Student: What surface does this nanobody cover?

Tutor: It lies across helices and neighboring loops of a bacterial dienelactone hydrolase domain-containing protein, where aromatic side chains mix with charged ones, mostly acidic. All structures and binding outcomes here are computed, not measured.

Student: The target sequence is: MTDILLPPSGTGPGVLVAHPWWGLNRTIRDYGAALAERGFVVALPDLFEGDLTTSIETAETQIRKHWESATPRLDAALDALGEHRAVTGNGLCAVGFSFGGFHLLEAIERGDNRIARLVVYYATHPLPDQHVPIQAHLAADDPYESQADMDALTANLGTMAHSYAGTTHWFAEADRPEYNRGAATLAFERTVEFLKAP

The starting nanobody, numbered sequentially rather than by an antibody scheme, is: QVQLQESGGGLVQAGGSLRLSCAASGIKSRHNLLAWYRQTPGKQRERIAIINKGRIADYVDSVKGRFTISRDDAKNTMYLQMNSLIPEDTAVYYCNLILIFQGVDVDFWGRGTQVTVSS

This is the structural model for those sequences.
Amino acid sequence: MTDILLPPSGTGPGVLVAHPWWGLNRTIRDYGAALAERGFVVALPDLFEGDLTTSIETAETQIRKHWESATPRLDAALDALGEHRAVTGNGLCAVGFSFGGFHLLEAIERGDNRIARLVVYYATHPLPDQHVPIQAHLAADDPYESQADMDALTANLGTMAHSYAGTTHWFAEADRPEYNRGAATLAFERTVEFLKAP
Amino acid sequence: QVQLQESGGGLVQAGGSLRLSCAASGIKSRHNLLAWYRQTPGKQRERIAIINKGRIADYVDSVKGRFTISRDDAKNTMYLQMNSLIPEDTAVYYCNLILIFQGVDVDFWGRGTQVTVSS
């Protein structure tokens, strides 16, 4: 079951937010709420069936446990969001963090036609030469994303790929020691501007 | 969903050859390794060959020079060419896919195919 957050006006463009390997935690729920405050109808699928952690070892176990179910859960959430009466306009938006970002990029590579604009945080995956608009927020020093993969994504996206000096993986997640307020604030405003662009 | 299906097993006389295939579907990550394992009754499953996306392969000593692993990513298929077979090669052969995501190995297995080498 996917939680749907409504904007103050009650209607708006649909945005799915896909959580990182920590699970659908308070930080991601607050991110979704912040998007809803900016006028979006926000879907928050739980890819991990309620599993939460702050431990890397446990997160690795959760990746293995939920790997195969992530795609059908995202598919179901996109369909539910697209059918929701509060959603306006054509096509949906999506925002993905790390694990969630990877699965959304992979859906674009496979030819998904529900997502019209995608934003990813510290996530990479090969993309075709032509695709829907995608914006990326990359950590400049990322032990979880190889430089080669980040370079390839940057070459594909051009000016829509942003790298944040002095940051590492999870820089946009306020509950993490890696959090960087300046980079996170800038990335969020860029996300909102990108998702609202015509 | 990832699915792996082995084929090409069977009965062969010593000195003969077989080619095993593993058809894979549902692969989501470009960072993966493919491997062949084998298991004889009463023993632990043994990795005998592994190959990365760059087609760099590695083998255990007992099959080196006789077996060749290869992959065709356009067809999502892995192969094991087995030459100069000996009765000790008799085993169930399993296809293994290892997806690598942010340093995490996620393993998938086929159901196996029997290879029997008669003297």
């Amino acid at each position: 079951m996917t939680d749907i957050l409504l904007p103050p006006s009650g209607t708006g463009p649909g945005v799915l937010v896909a959580h990182p390997w920590w699970g659908l935690n308070r930080t991601i729920r607050d991110y979704g709420a912040a998007l809803a405050e900016r006028g979006f109808v926000v879907a928050l699928p739980d890819l991990f069936e309620g599993d939460l952690t702050t431990s890397i070892e446990t997160a690795e176990t959760q990746i293995r446990k939920h790997w195969e179910s992530a795609t059908p859960r995202l598919d179901a959430a996109l369909d539910a969001l697209g059918e929701h009466r509060a959603v306006t306009g054509n096509g949906l938006c999506a925002v993905g963090f790390s694990f969630g970002g990877f699965h959304l990029l992979e859906a674009i590579e496979r030819g998904d036609n529900r997502i019209a604009r995608l934003v990813v945080y510290y996530a990479t995956h090969p993309l075709p030469d032509q695709h829907v608009p995608i914006q990326a927020h990359l950590a400049a020093d990322d032990p979880y994303e190889s430089q080669a993969d980040m370079d390839a994504l940057t070459a594909n996206l051009g000016t829509m790929a942003h790298s944040y000096a002095g940051t590492t993986h999870w820089f946009a997640e306020a509950d993490r020691p890696e959090y960087n307020r300046g980079a996170a604030t800038l990335a969020f405003e860029r996300t909102v501007e990108f998702l609202k662009a015509p | 969903q990832v699915q792996l299906q082995e084929s090409g097993g069977g009965l062969v006389q010593a000195g003969g050859s077989l080619r095993l295939s593993c058809a894979a579907s549902g692969i989501k990550s470009r960072h993966n390794l493919l491997a062949w394992y084998r298991q004889t009754p009463g023993k632990q499953r043994e990795r005998i060959a592994i190959i990365n996306k760059g087609r760099i392969a590695d083998y255990v000593d007992s099959v080196k020079g006789r077996f060749t692993i290869s992959r065709d990513d356009a067809k999502n298929t892995m192969y094991l060419q087995m030459n100069s077979l000996i009765p000790e090669d008799t085993a169930v052969y399993y296809c293994n896919l290892i997806l690598i995501f942010q340093g995490v190995d996620v393993d998938f297995w086929g159901r196996g195919t029997q290879v029997t080498v008669s003297s």

What do Val104→Asn and Phe108→Asp do in its CDR3 loop?

Tutor: They bring a large predicted loss. Originally, the valine rests against target Glu60 and Arg64, and the phenylalanine against target Trp67 and Glu68. The variant cannot be placed reliably. Polar replacements may remove useful packing, though neither mutation is tested alone.

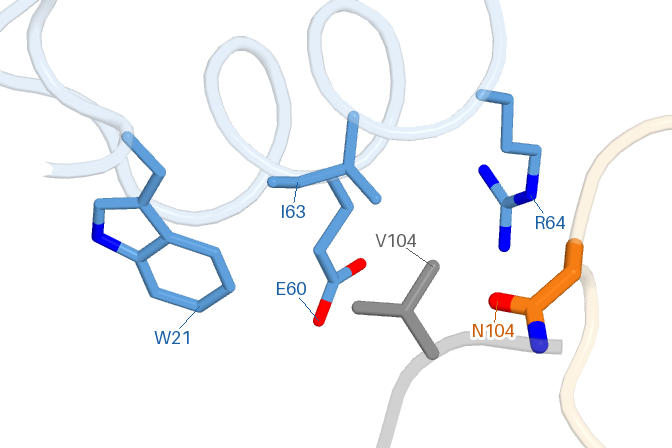
Val104→Asn, with the old side chain gray, the new one orange, and target Trp21, Glu60, Ile63 and Arg64 blue. The close-ups each come from a single predicted structure, whose polar contacts are dashed; the discussion ignores those that don't recur across predictions.

Student: What about Ser29→Thr in CDR1 with Asp105→Asn in CDR3?

Tutor: This variant ranks better and becomes the working design. Binder position 29 has no stable contact before or after, and 105 keeps its backbone hydrogen bond to target Arg64. The pose shifts: binder Lys28 leaves target Thr71 and Glu106, binder Lys28 and His31 reach target Glu109, and binder Gln102 loses its bond to target Glu145. Removing a negative charge may suit this acidic surface, but the contacts offer no clear explanation.

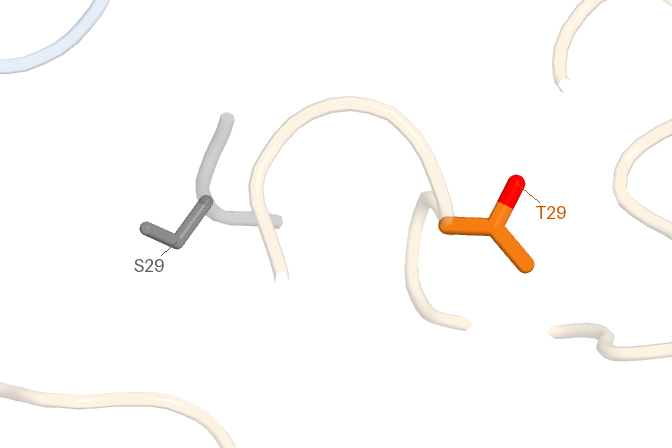
Ser29→Thr, with no target residue near enough to draw.

Student: And Leu99→Glu in CDR3?

Tutor: It is predicted to improve binding, and joins the working design. Leucine packs against target Trp67; glutamate keeps that packing and adds a hydrogen bond, plausibly accepting it from the indole NH. Binder Lys28 also gains contact with that tryptophan, and the backbone of binder Val2 bonds to target Glu68, while the contacts with target Glu109 disappear.

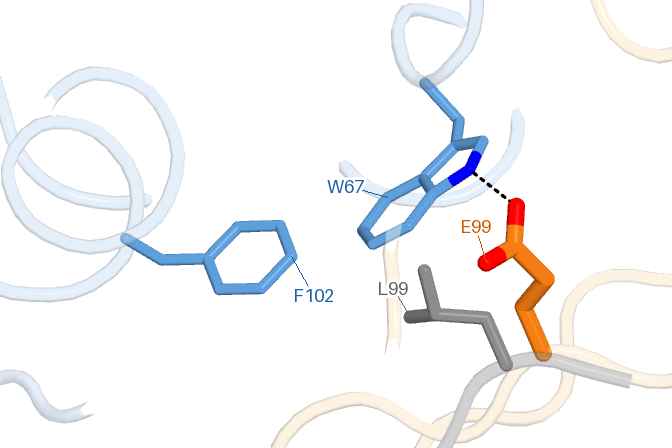
Leu99→Glu beside target Trp67 and Phe102.

Student: How does Lys28→Trp in CDR1 fare?

Tutor: It ranks far lower. In the working design, the lysine hydrogen-bonds to the target's Thr71, His103 and Trp67 backbone, and lies against target Trp67, Phe102, His103 and Glu106. Tryptophan yields no dependable pose, perhaps because a rigid ring cannot reproduce the bonds of a slender, amine-tipped chain.

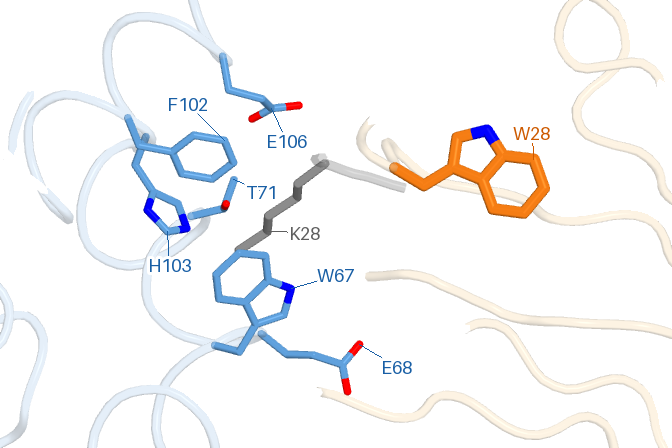
Lys28→Trp among target Trp67, Thr71, Phe102, His103 and Glu106.

Student: What happens with His31→Lys in CDR1 and Val106→Glu in CDR3?

Tutor: Together they are predicted to impair binding severely. The histidine bonds to target Asp149 and the valine touches target Trp67, whereas the variant's placement is uncertain. Lysine may miss the histidine's bonding geometry, or glutamate may suit the aromatic contact poorly.

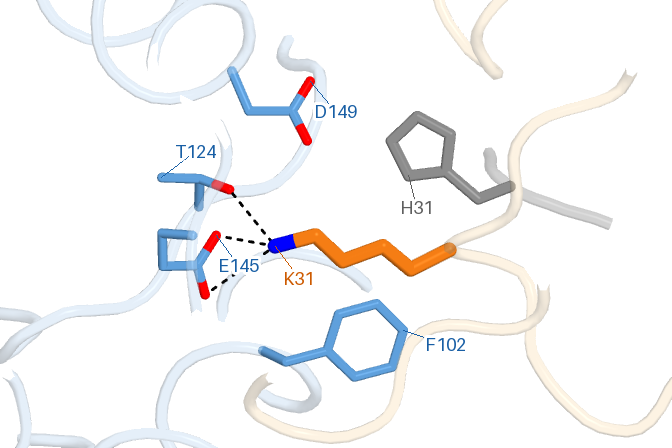
His31→Lys with target Phe102, Thr124, Glu145 and Asp149.

Student: And Glu99→Pro?

Tutor: The predicted loss is large, and no trustworthy pose emerges. Proline's side chain cannot supply glutamate's hydrogen bond to target Trp67. Leucine lacks that bond too, yet supports a pose, so proline probably also distorts the CDR3 backbone.

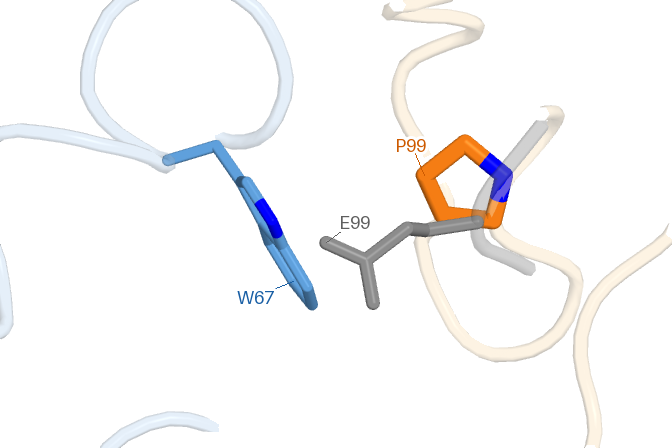
Glu99→Pro beside target Trp67.

Student: What about Gln102→Trp with Phe108→Lys, both in CDR3?

Tutor: That variant ranks worse. The glutamine bonds to target Ser98 and Glu145 and leans on target Tyr144. Tryptophan packs against the target's Trp21, Ser98, Tyr144 and His169, bonding to its Glu145 and Tyr144 backbone. However, the lysine gives up phenylalanine's contacts with target Trp67 and Glu68, and binder His31 loses its bond to target Asp149. Those losses may outweigh the new packing, but tryptophan's own effect is unknown.

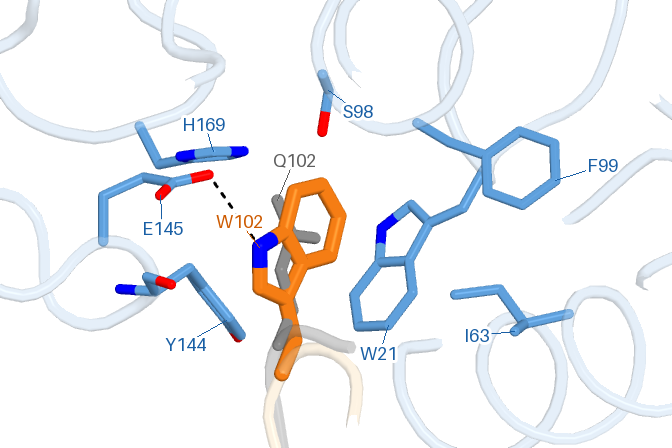
Gln102→Trp among target Trp21, Ser98, Tyr144, Glu145 and His169.

Student: How does Lys28→Ile compare?

Tutor: It ranks far below the working design, without a reliable placement. Isoleucine offers hydrocarbon but no amine to bond with target Thr71, His103 or the Trp67 backbone, suggesting that nonpolar packing alone is insufficient here.

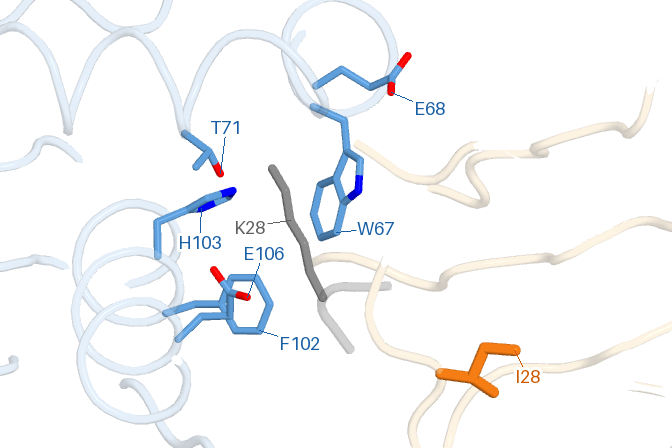
Lys28→Ile with target Trp67, Thr71, His103 and Glu106.

Student: And Lys28→Val together with Asn105→Trp?

Tutor: This pair gives a large predicted loss. The nanobody adopts a different pose, where valine keeps none of lysine's contacts. Binder position 105 trades its backbone bond to target Arg64 for packing against target Arg85 and Ala86, outside the original site. Losing the lysine may release the binder, though the tryptophan could contribute.

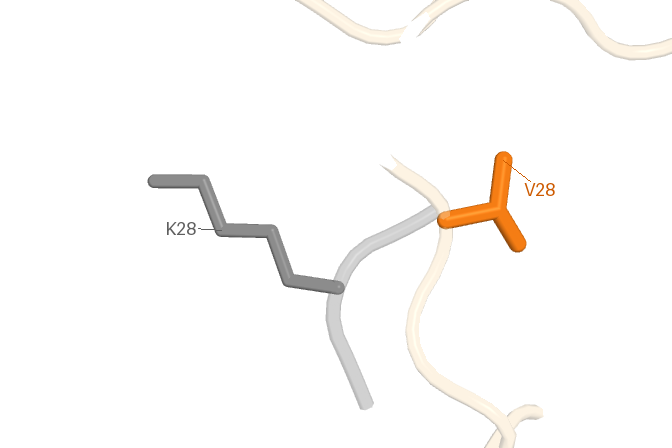
Lys28→Val, with no target residue near enough to draw.

Student: What do Lys28→Glu and Arg30→Lys do in CDR1?

Tutor: They are predicted to impair binding greatly, and the pose is unresolved. Glutamate would put a negative charge near target Glu106, where repulsion is plausible. The original arginine touches target Pro126 and forms a salt bridge with target Asp149; lysine preserves its charge but perhaps not its reach.

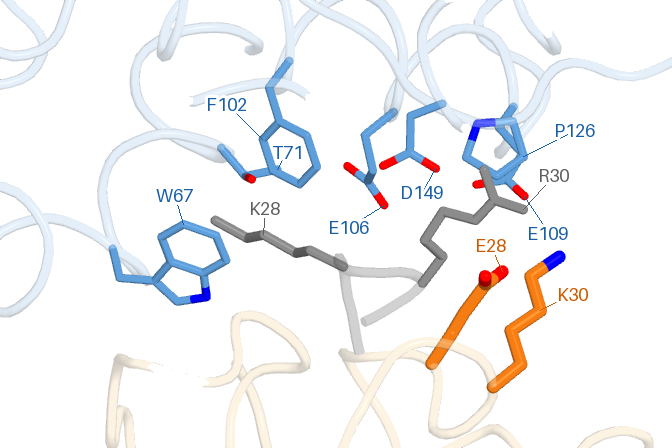
Lys28→Glu and Arg30→Lys with target Trp67, Thr71, Glu106, Pro126 and Asp149.

Student: What about Phe108→Arg alone?

Tutor: It ranks far worse. Phenylalanine lies against target Trp67 and Glu68, and although arginine could in principle pair with that glutamate, no convincing pose results. This spot seems to favor a nonpolar ring over a complementary charge.

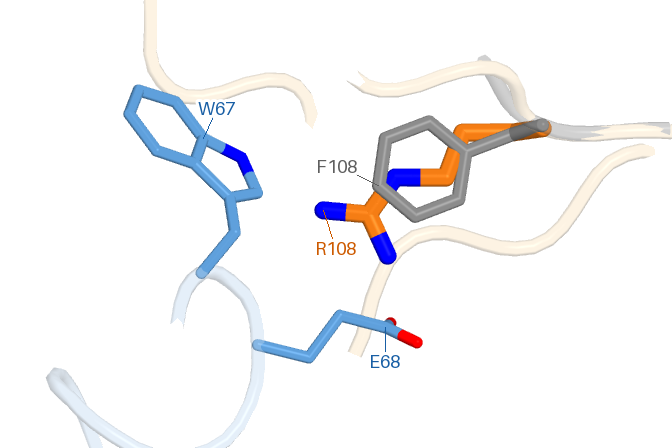
Phe108→Arg beside target Trp67 and Glu68.

Student: And Arg30→Ala with the reversion Glu99→Leu?

Tutor: The variant ranks lower. Alanine loses arginine's contacts with target Pro126 and Asp149, while leucine touches target Trp67 without the hydrogen bond. Binder Lys28 lets go of target Trp67 and Thr71, and binder His31 picks up target Glu109 and Pro126. This partly reverses the earlier rearrangement, suggesting that binder Glu99 helps position CDR1, though the missing salt bridge may matter too.

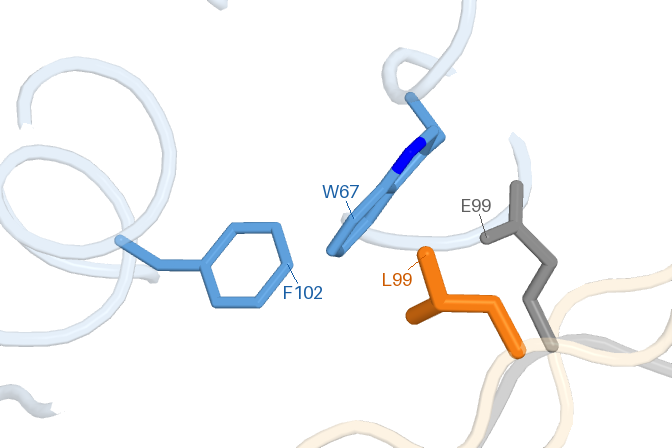
Glu99→Leu beside target Trp67 and Phe102.

Student: How does Lys28→Phe do?

Tutor: A large predicted loss follows, with no credible placement. Despite aromatic neighbors in target Trp67 and Phe102, a phenyl ring apparently cannot make up for lysine's hydrogen bonds and charge.

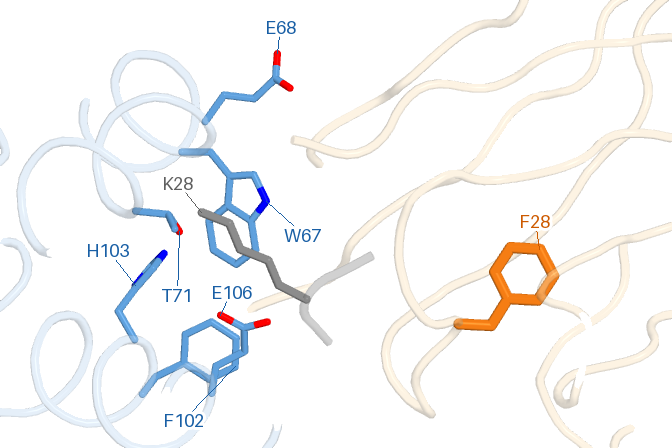
Lys28→Phe among target Trp67, Thr71, Phe102 and His103.

Student: What about Phe101→Leu in CDR3?

Tutor: It is predicted to impair binding sharply. Phenylalanine nestles among target Ile63, Trp67, Phe99 and Phe102, whereas leucine makes no lasting contact. The pose shifts, breaking binder Lys28's bond to target His103 and binder Arg30's salt bridge to target Asp149. Leucine is probably too small, or not flat enough, for this aromatic pocket.

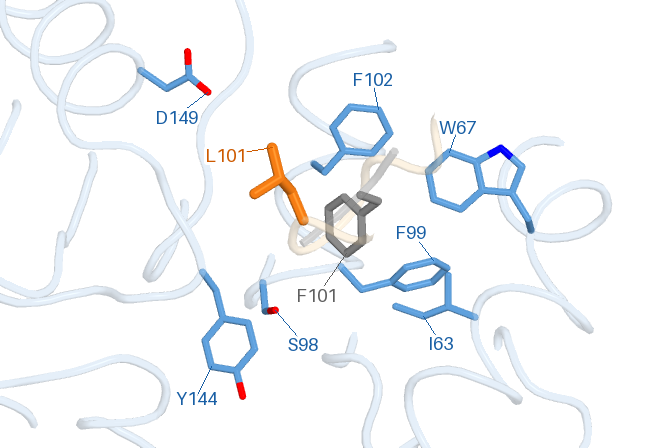
Phe101→Leu among target Ile63, Trp67, Phe99 and Phe102.

Student: And Val104→Lys with Phe108→Met?

Tutor: The pair ranks far lower and cannot be positioned with confidence. In the working design, the valine fits against target Glu60, Ile63 and Arg64. Lysine might crowd that patch or repel the arginine, while methionine lacks the ring that meets target Trp67. Either could be responsible.

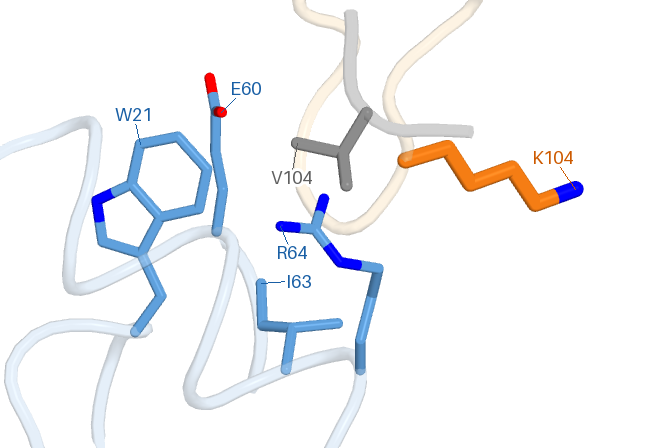
Val104→Lys with target Trp21, Glu60, Ile63 and Arg64.

Student: What does Lys28→Arg do?

Tutor: It ranks far worse. Arginine keeps the hydrogen bonds to target Thr71, His103 and the Trp67 backbone, and adds a salt bridge to target Glu106; binder Arg30 also gains packing against target Asp149. Lysine's packing against target Trp67 is gone, but the contacts do not readily explain so large a predicted loss.

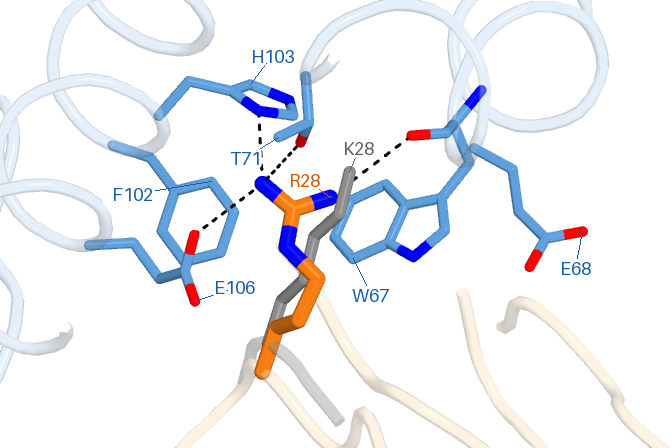
Lys28→Arg among target Trp67, Thr71, His103 and Glu106.

Student: Which design ranks highest overall?

Tutor: The working design carrying Ser29→Thr, Leu99→Glu and Asp105→Asn. It ranks far better than the start, and its interface is predicted with moderate confidence. In that model, binder Thr29 rests against target Trp67 and Phe102.

Its sequence is: QVQLQESGGGLVQAGGSLRLSCAASGIKTRHNLLAWYRQTPGKQRERIAIINKGRIADYVDSVKGRFTISRDDAKNTMYLQMNSLIPEDTAVYYCNLIEIFQGVNVDFWGRGTQVTVSS

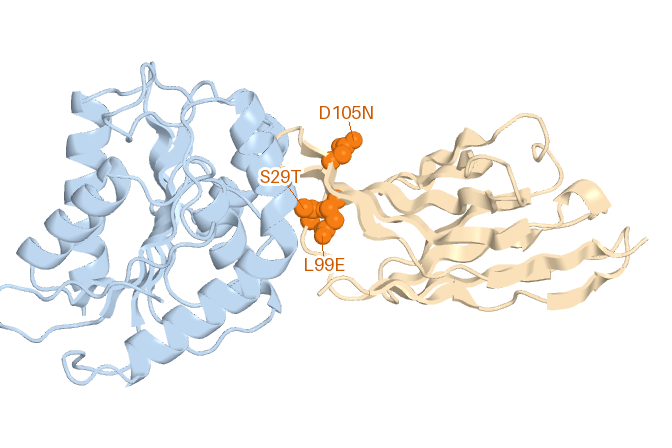
The final complex, with the target pale blue, the binder pale orange, and side chains that differ from the start as orange spheres.

Student: So what does this target want from a binder?

Tutor: The predictions favor surrounding target Trp67. On the binder, that means phenylalanine at 101 and 108 for aromatic packing, glutamate at 99 for a hydrogen bond, and lysine at 28, where even arginine ranks far lower. Single mutations support each of these choices.

Less certainly, since the evidence comes from paired mutations, they favor small nonpolar side chains at binder positions 104 and 106, the binder's Thr29 and Asn105 together, and binder Arg30 and His31 facing target Asp149. They argue against proline at binder position 99, shrinking the ring at 101, or putting charge into CDR3's nonpolar contacts, and they give no assurance that a chemically similar replacement is safe.